How does a small helical protein grip a surface where greasy side chains, exposed backbone and charged groups lie side by side? It has to cover the hydrocarbon while leaving each polar group either a partner or access to water. That is the problem at this site on the addiction module toxin RelE from Phyllobacterium zundukense, a surface built mostly of strands and loops.

The target sequence: MKQLKFLGDSIKRLRDFPAFARQDAGYQLDKVQRGEEPDDYKPMPSISRGVAEIRIWDDSGTYRLIYTAKMPDAVCVLSVFQKKTQTTRAQEIRLA

The starting minibinder, 91 residues long: DAFVDILKKALKNPKLMKDFREQLSDIEILLKNGDPEFYESVKKSVKDMMKEALKYAIETGSKEAKEFLKYLYKLMKKVEEEEEKAEEANQ

All structures and outcomes here are computed rather than measured, so read every effect on binding as a prediction. Each mutant is made from the incumbent, the best design so far. Residues belong to the binder unless identified as the target's.

## Mutant 1

Problem: Does E22R/D35K/N90F make this a weaker binder?

Solution: Yes, it is predicted to be far weaker, with no reliable bound arrangement. Loop residue D35 forms a salt bridge with target R13, and lysine would turn that attraction into repulsion. This is a plausible cause, though not an isolated one: E22 in helix 2, which grazes target K70, also reverses charge. N90 in helix 4 has no steady contact.

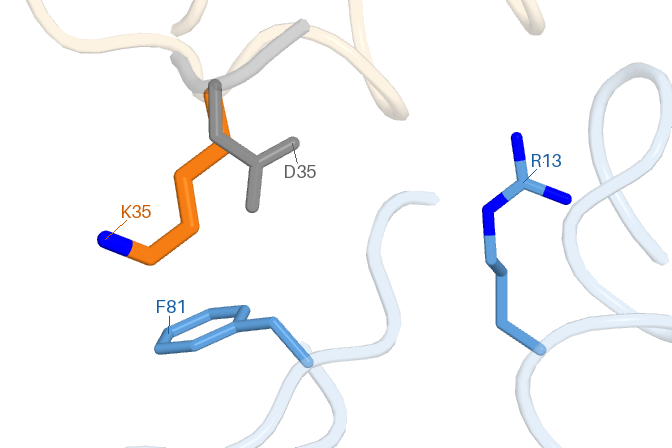
D35K beside target R13 and F81, with the old side chain gray, the new one orange and target residues blue. The close-ups each come from a single predicted structure, whose polar contacts are dashed; the text follows the consensus of the predictions, so the two can differ.

## Mutant 2

Problem: What happens to binding in the D26A mutant?

Solution: It likely goes down. D26 in helix 2 rests against target I47 and V51, hydrogen-bonds to target S48 and pairs with target K70. Alanine has no polar group to offer and only skims the surface. E22 picks up a salt bridge to target K70, apparently without making up the loss.

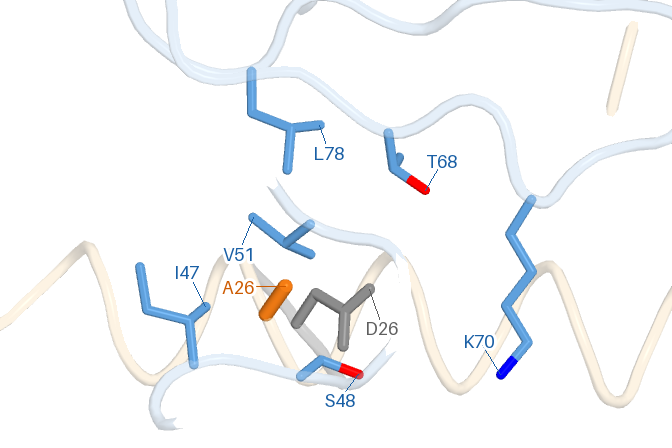
D26A among target I47, S48, V51, T68, K70 and L78.

## Mutant 3

Problem: What is your verdict on I27V/V42F: a help, a hindrance, or neither?

Solution: A severe predicted hindrance, leaving the binder's placement uncertain. I27 in helix 2 covers target L7 and L78, while V42 in helix 3 just reaches target L7. Valine may underfill the first spot and phenylalanine may crowd the second, but the effects cannot be separated.

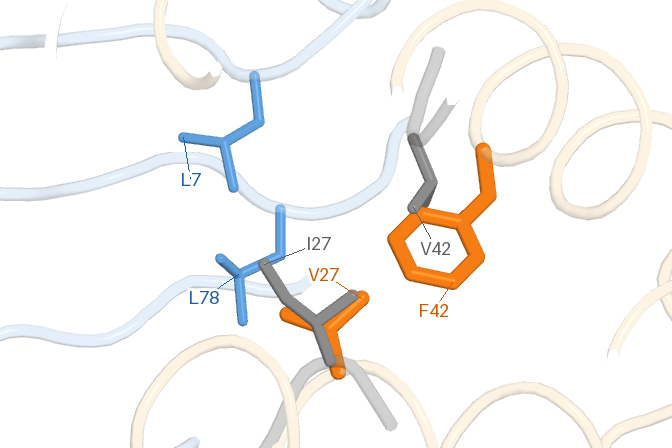
I27V/V42F near target L7 and L78.

## Mutant 4

Problem: Does D35P weaken the hold on the target?

Solution: Yes, the modelled hold is much weaker, and no convincing complex emerges. Proline removes the charge that pairs with target R13 and also restricts the loop's backbone. Both replacements tried here remove the acid, which suggests that the salt bridge matters.

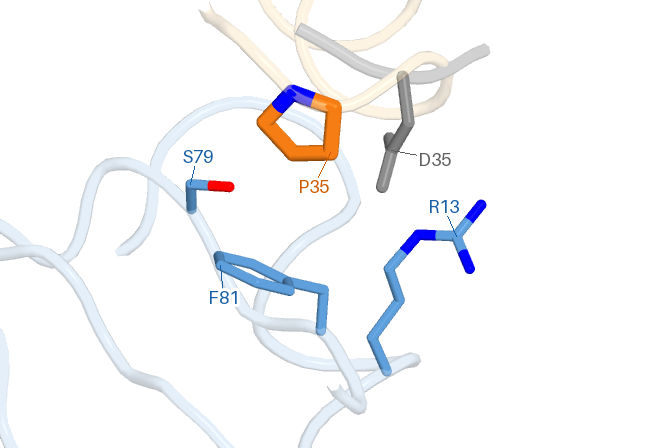
D35P with target R13, S79 and F81.

## Mutant 5

Problem: Where does binding go with A2V/N90D?

Solution: It likely falls a long way, and the docking becomes unreliable. A2 in helix 1 lies against target K5, where a branched valine might fit poorly. N90 lacks a lasting contact, yet its replacement cannot be cleared of blame.

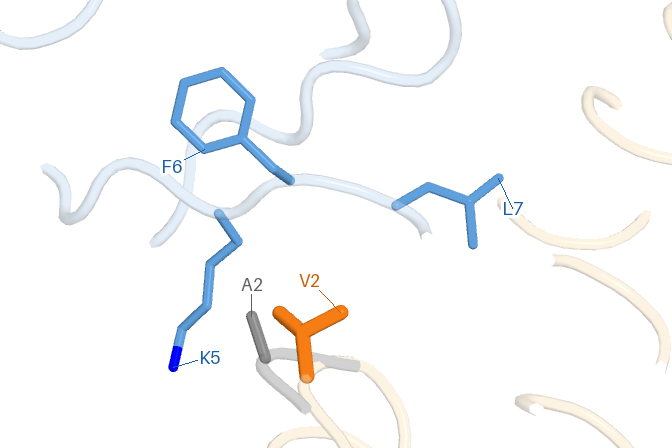
A2V beside target K5, F6 and L7.

## Mutant 6

Problem: Would you call Q23F a help, a hindrance, or neither?

Solution: A major hindrance, by prediction. Q23 in helix 2 fits against target strand residues T68 and C76. A rigid aromatic ring may be too bulky for that space, although without a trustworthy bound structure this remains an inference.

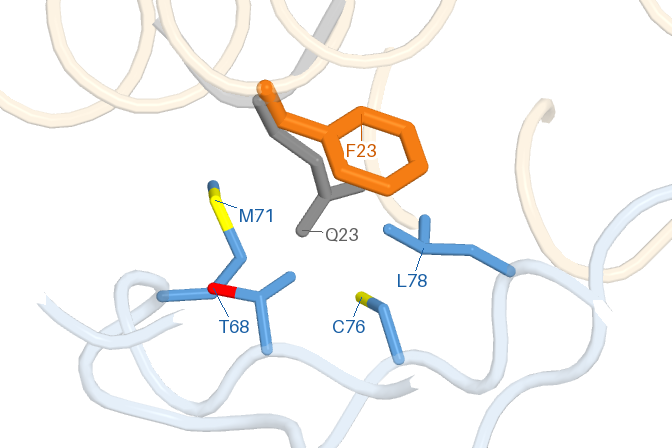
Q23F facing target T68, M71, C76 and L78.

## Mutant 7

Problem: Is the binder weaker with E37V?

Solution: Yes, it is expected to be far weaker, with no clear binding position. E37 in helix 3 both lies along target R13 and forms a salt bridge with it. Short, neutral valine cannot supply that pairing, so this arginine seems to favor having both acids nearby.

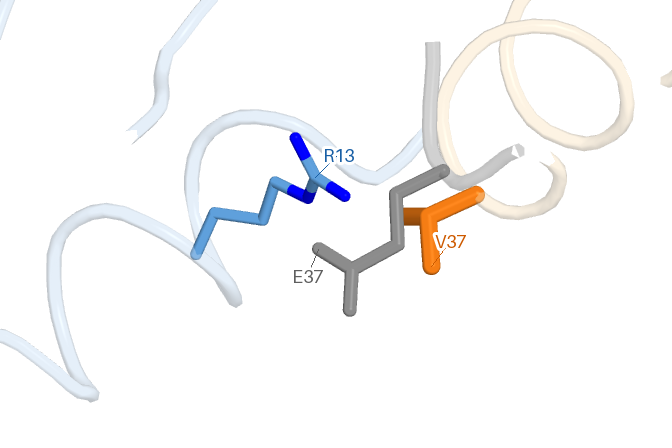
E37V next to target R13.

## Mutant 8

Problem: What does S41A do to binding?

Solution: It likely drops sharply, and the complex is no longer well defined. S41 in helix 3 sits against target G8, a loop glycine whose backbone is open to close approach. Alanine removes only the hydroxyl, hinting that this small polar group matters beyond simple packing.

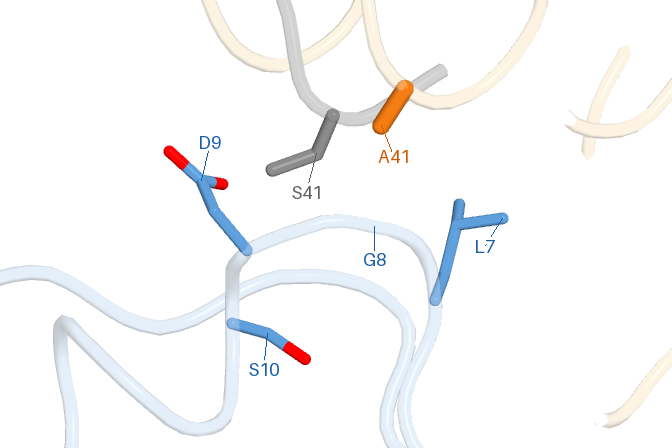
S41A alongside target L7, G8, D9 and S10.

## Mutant 9

Problem: How do you judge F20L/I27V: help, hindrance, or neither?

Solution: A large computed hindrance, with no dependable fit. In helix 2, F20 leans on target M71 and I27 on target L7 and L78. Both replacements stay hydrophobic but shrink, perhaps leaving gaps. I27V again has a companion, so its own cost is unknown.

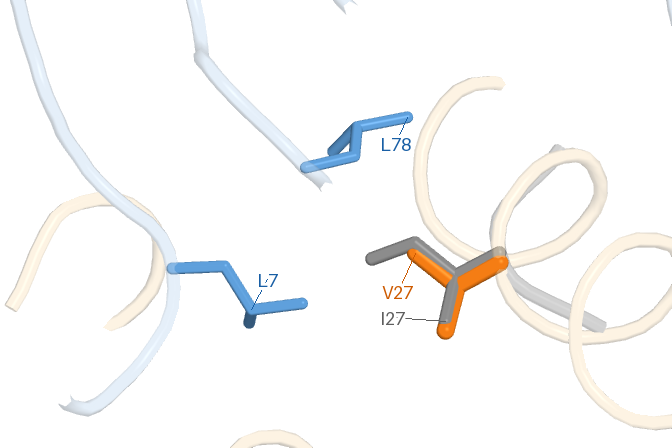
I27V against target L7 and L78.

## Mutant 10

Problem: Does D5R/L30I make for a weaker binder?

Solution: Yes, far weaker in the prediction, and not reliably docked. D5 in helix 1 pairs with target K5, which arginine would repel. L30 in helix 2 nestles among target I47, I66 and L78, where isoleucine's different branching may fit less well. Either could be responsible.

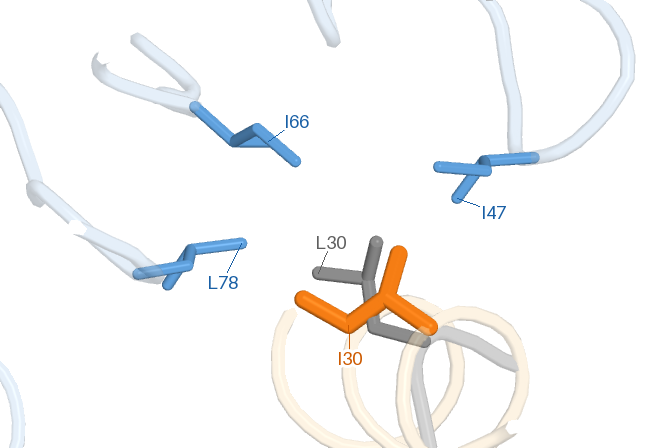
L30I near target I47, I66 and L78, with the mutant overlaid on the incumbent's pose.

## Mutant 11

Problem: What happens to binding with I6L?

Solution: It likely goes up. Position 6 in helix 1 touches target K5 before and after, while D19 loosens its contact with target M71, so the contacts do not explain the gain. Leucine generally suits a helix better than isoleucine, which may contribute. I6L is carried forward in the new incumbent.

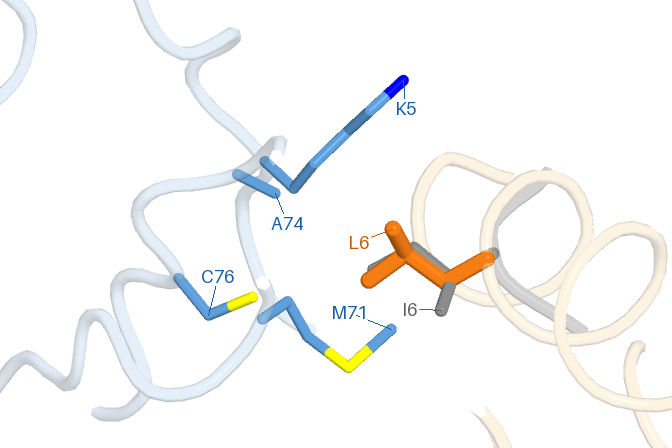
I6L with target K5, M71, A74 and C76.

## Mutant 12

Problem: Is K9R/F20Q/E22R a help, a hindrance, or neither?

Solution: A heavy predicted hindrance, yielding no credible complex. Glutamine puts a polar group where F20 meets the greasy target M71, and E22R brings positive charge near target K70. K9 in helix 1 has no consistent partner. The blame may be shared, and the I6L incumbent stays.

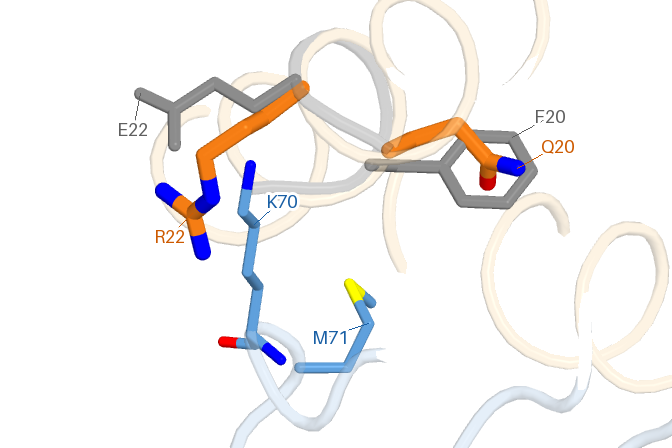
F20Q/E22R by target K70 and M71, with the mutant superimposed on the incumbent's pose.

## Mutant 13

Problem: Does F20L/Q23M/S41G weaken binding?

Solution: Yes, predicted binding is much weaker. L20 scarcely reaches target M71, while M23 keeps the contacts with target T68 and C76. In this incumbent S41 hydrogen-bonds to the backbone of target D9; glycine loses that bond and only brushes target G8.

Elsewhere, F3 lets go of target F6, and K44 of target D9. New contacts from L6 and D19 to target M71, and from F38 to target L7, evidently do not compensate. Positions 20 and 41 are the likelier culprits, though neither is isolated.

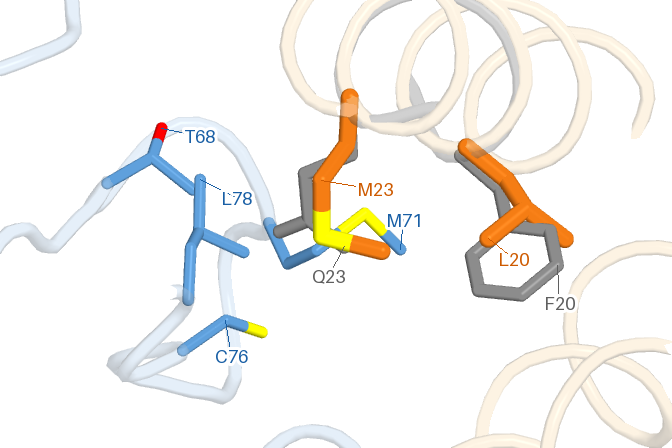
F20L/Q23M among target T68, M71, C76 and L78.

## Mutant 14

Problem: How does binding respond to S41L?

Solution: It likely plunges, and the binder finds no settled position. Leucine's side chain cannot hydrogen-bond to the backbone of target D9 and may crowd target G8. With alanine and glycine also appearing in poor mutants, the missing hydroxyl is the common thread.

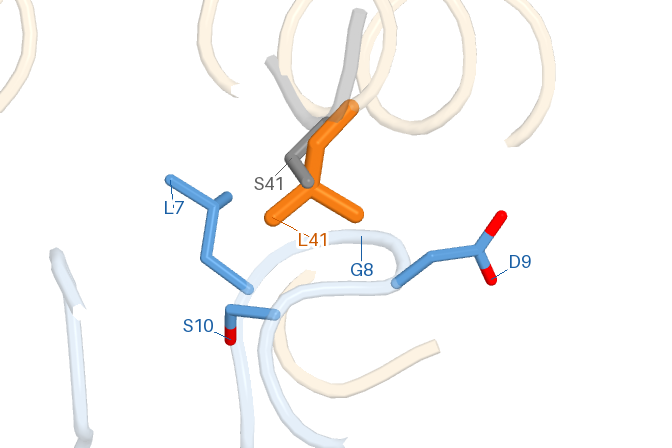
S41L near target L7, G8, D9 and S10, with the mutant placed in the incumbent's pose.

## Mutant 15

Problem: Your verdict on D5E/D19I/I29K: help, hindrance, or neither?

Solution: A predicted help. In helix 2, D19 only skirts target K70, M71 and P72, whereas I19 settles against the first two, plausibly because both offer long nonpolar stretches. K29, in the same helix, keeps the contact with target I47 and adds a hydrogen bond to its backbone. These gains appear to outweigh E5 losing the salt bridge with target K5. No single replacement earns the credit, and all three join I6L in the incumbent.

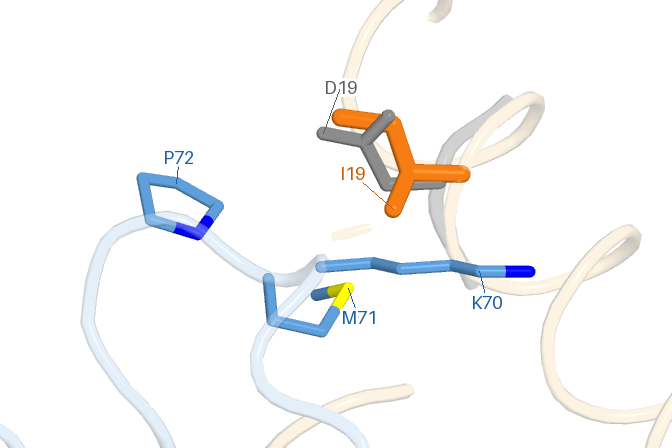
D19I beside target K70, M71 and P72.

## Mutant 16

Problem: Does F3Y/L6K/I19L loosen the binder's grip?

Solution: Yes, the computed grip is far looser, with no secure placement. F3 in helix 1 lies against target F6, L7 and C76, where tyrosine might bury an unpaired hydroxyl. K6 would put a like charge beside target K5, and L19 would reshape the contact with target K70 and M71. Any of these could contribute.

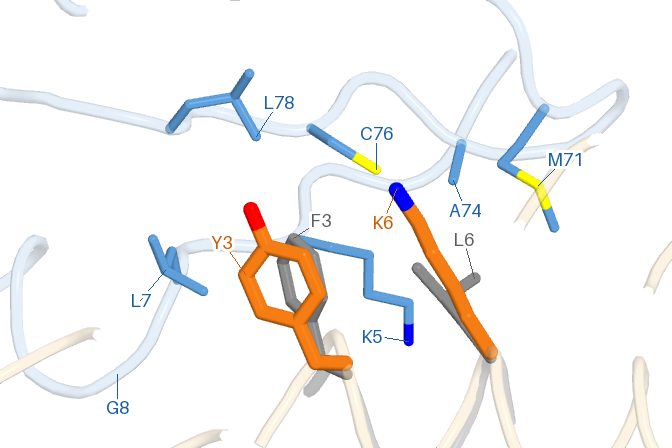
F3Y/L6K near target K5, L7, M71 and C76, with the mutant laid over the incumbent's pose.

## Mutant 17

Problem: What becomes of binding in Q23I/D26A?

Solution: It likely rises. I23 keeps the contact with target T68 and trades target C76 for target M71, adding hydrocarbon one helical turn from I19. A26 gives up its polar bonds to target S48 and K70 and makes only glancing contact. Since D26A alone hurts the starting design, Q23I is the tempting explanation, but the background has changed and Q23I is untested alone. Both pass into the incumbent.

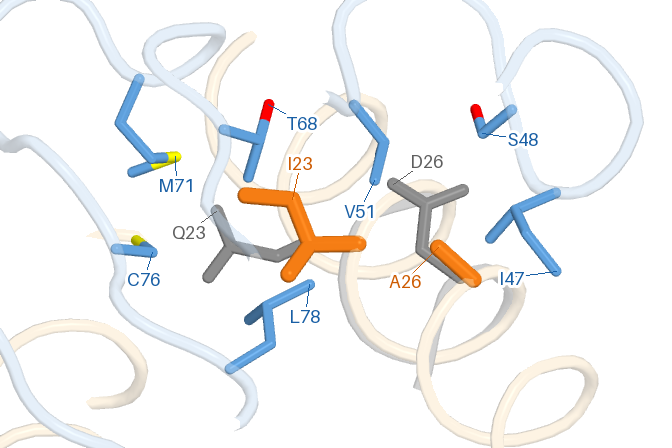
Q23I/D26A with target I47, S48, V51, T68, M71 and C76.

## Mutant 18

Problem: Does A26Q/F38L/K44N help, hinder, or do neither?

Solution: It is predicted to hinder greatly. Q26 restores packing against target I47 and V51 and a hydrogen bond to target S48, and D35 gains one to target S79. In helix 3, however, L38 loses the contact with target S79, and N44 merely grazes target D9 where lysine covers target G8 and D9. S41 shifts from target G8 to target L7, losing its backbone bonds to target D9 and S10. The losses along this helix seem to dominate, and the incumbent stays.

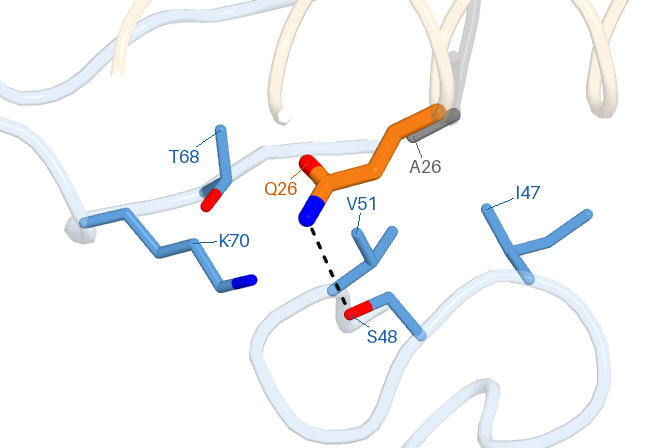
A26Q among target I47, S48, V51, T68 and K70.

## What the target asks of a binder

The best design is mutant 17, carrying D5E/I6L/D19I/Q23I/D26A/I29K. It is predicted to bind far better than the start, with a confidently modelled interface.

Its sequence: DAFVELLKKALKNPKLMKIFREILSAIEKLLKNGDPEFYESVKKSVKDMMKEALKYAIETGSKEAKEFLKYLYKLMKKVEEEEEKAEEANQ

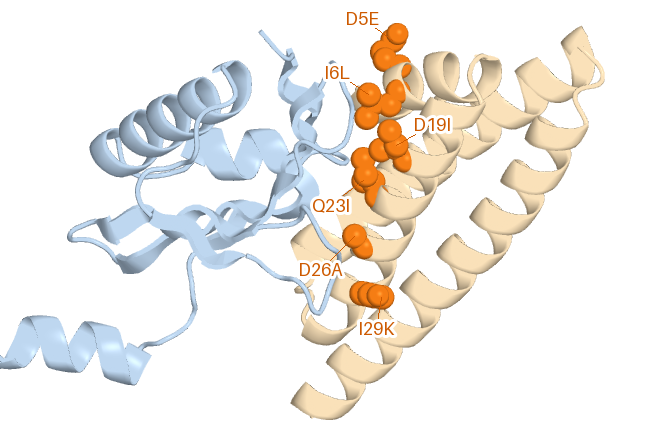
The whole final complex, with the target pale blue, the binder pale orange and side chains that differ from the start as orange spheres.

The predictions favor a closely fitted hydrophobic center: F3 on target F6, L7 and C76, I27 on target L7 and L78, and L30 on target I47, I66 and L78. Beside it, they favor small A2 and aliphatic L6 against target K5, and isoleucines at 19 and 23 around target M71, though each isoleucine arrives with other replacements. In that setting, alanine suffices at 26.

At the rim, the favored design matches polar partners. Acids at 35 and 37 meet target R13, E22 meets target K70, and K29 bonds to the backbone of target I47. Serine at 41 offers a small hydroxyl to the backbone of target D9 and S10, flanked by aromatic F38 and long K44.

The predictions argue against removing either acid near target R13, replacing S41, or placing an aromatic ring at 23. Less directly, since the evidence comes from combined replacements, they discourage shrinking the hydrophobic contacts and setting positive charges opposite target K5, R13 or K70.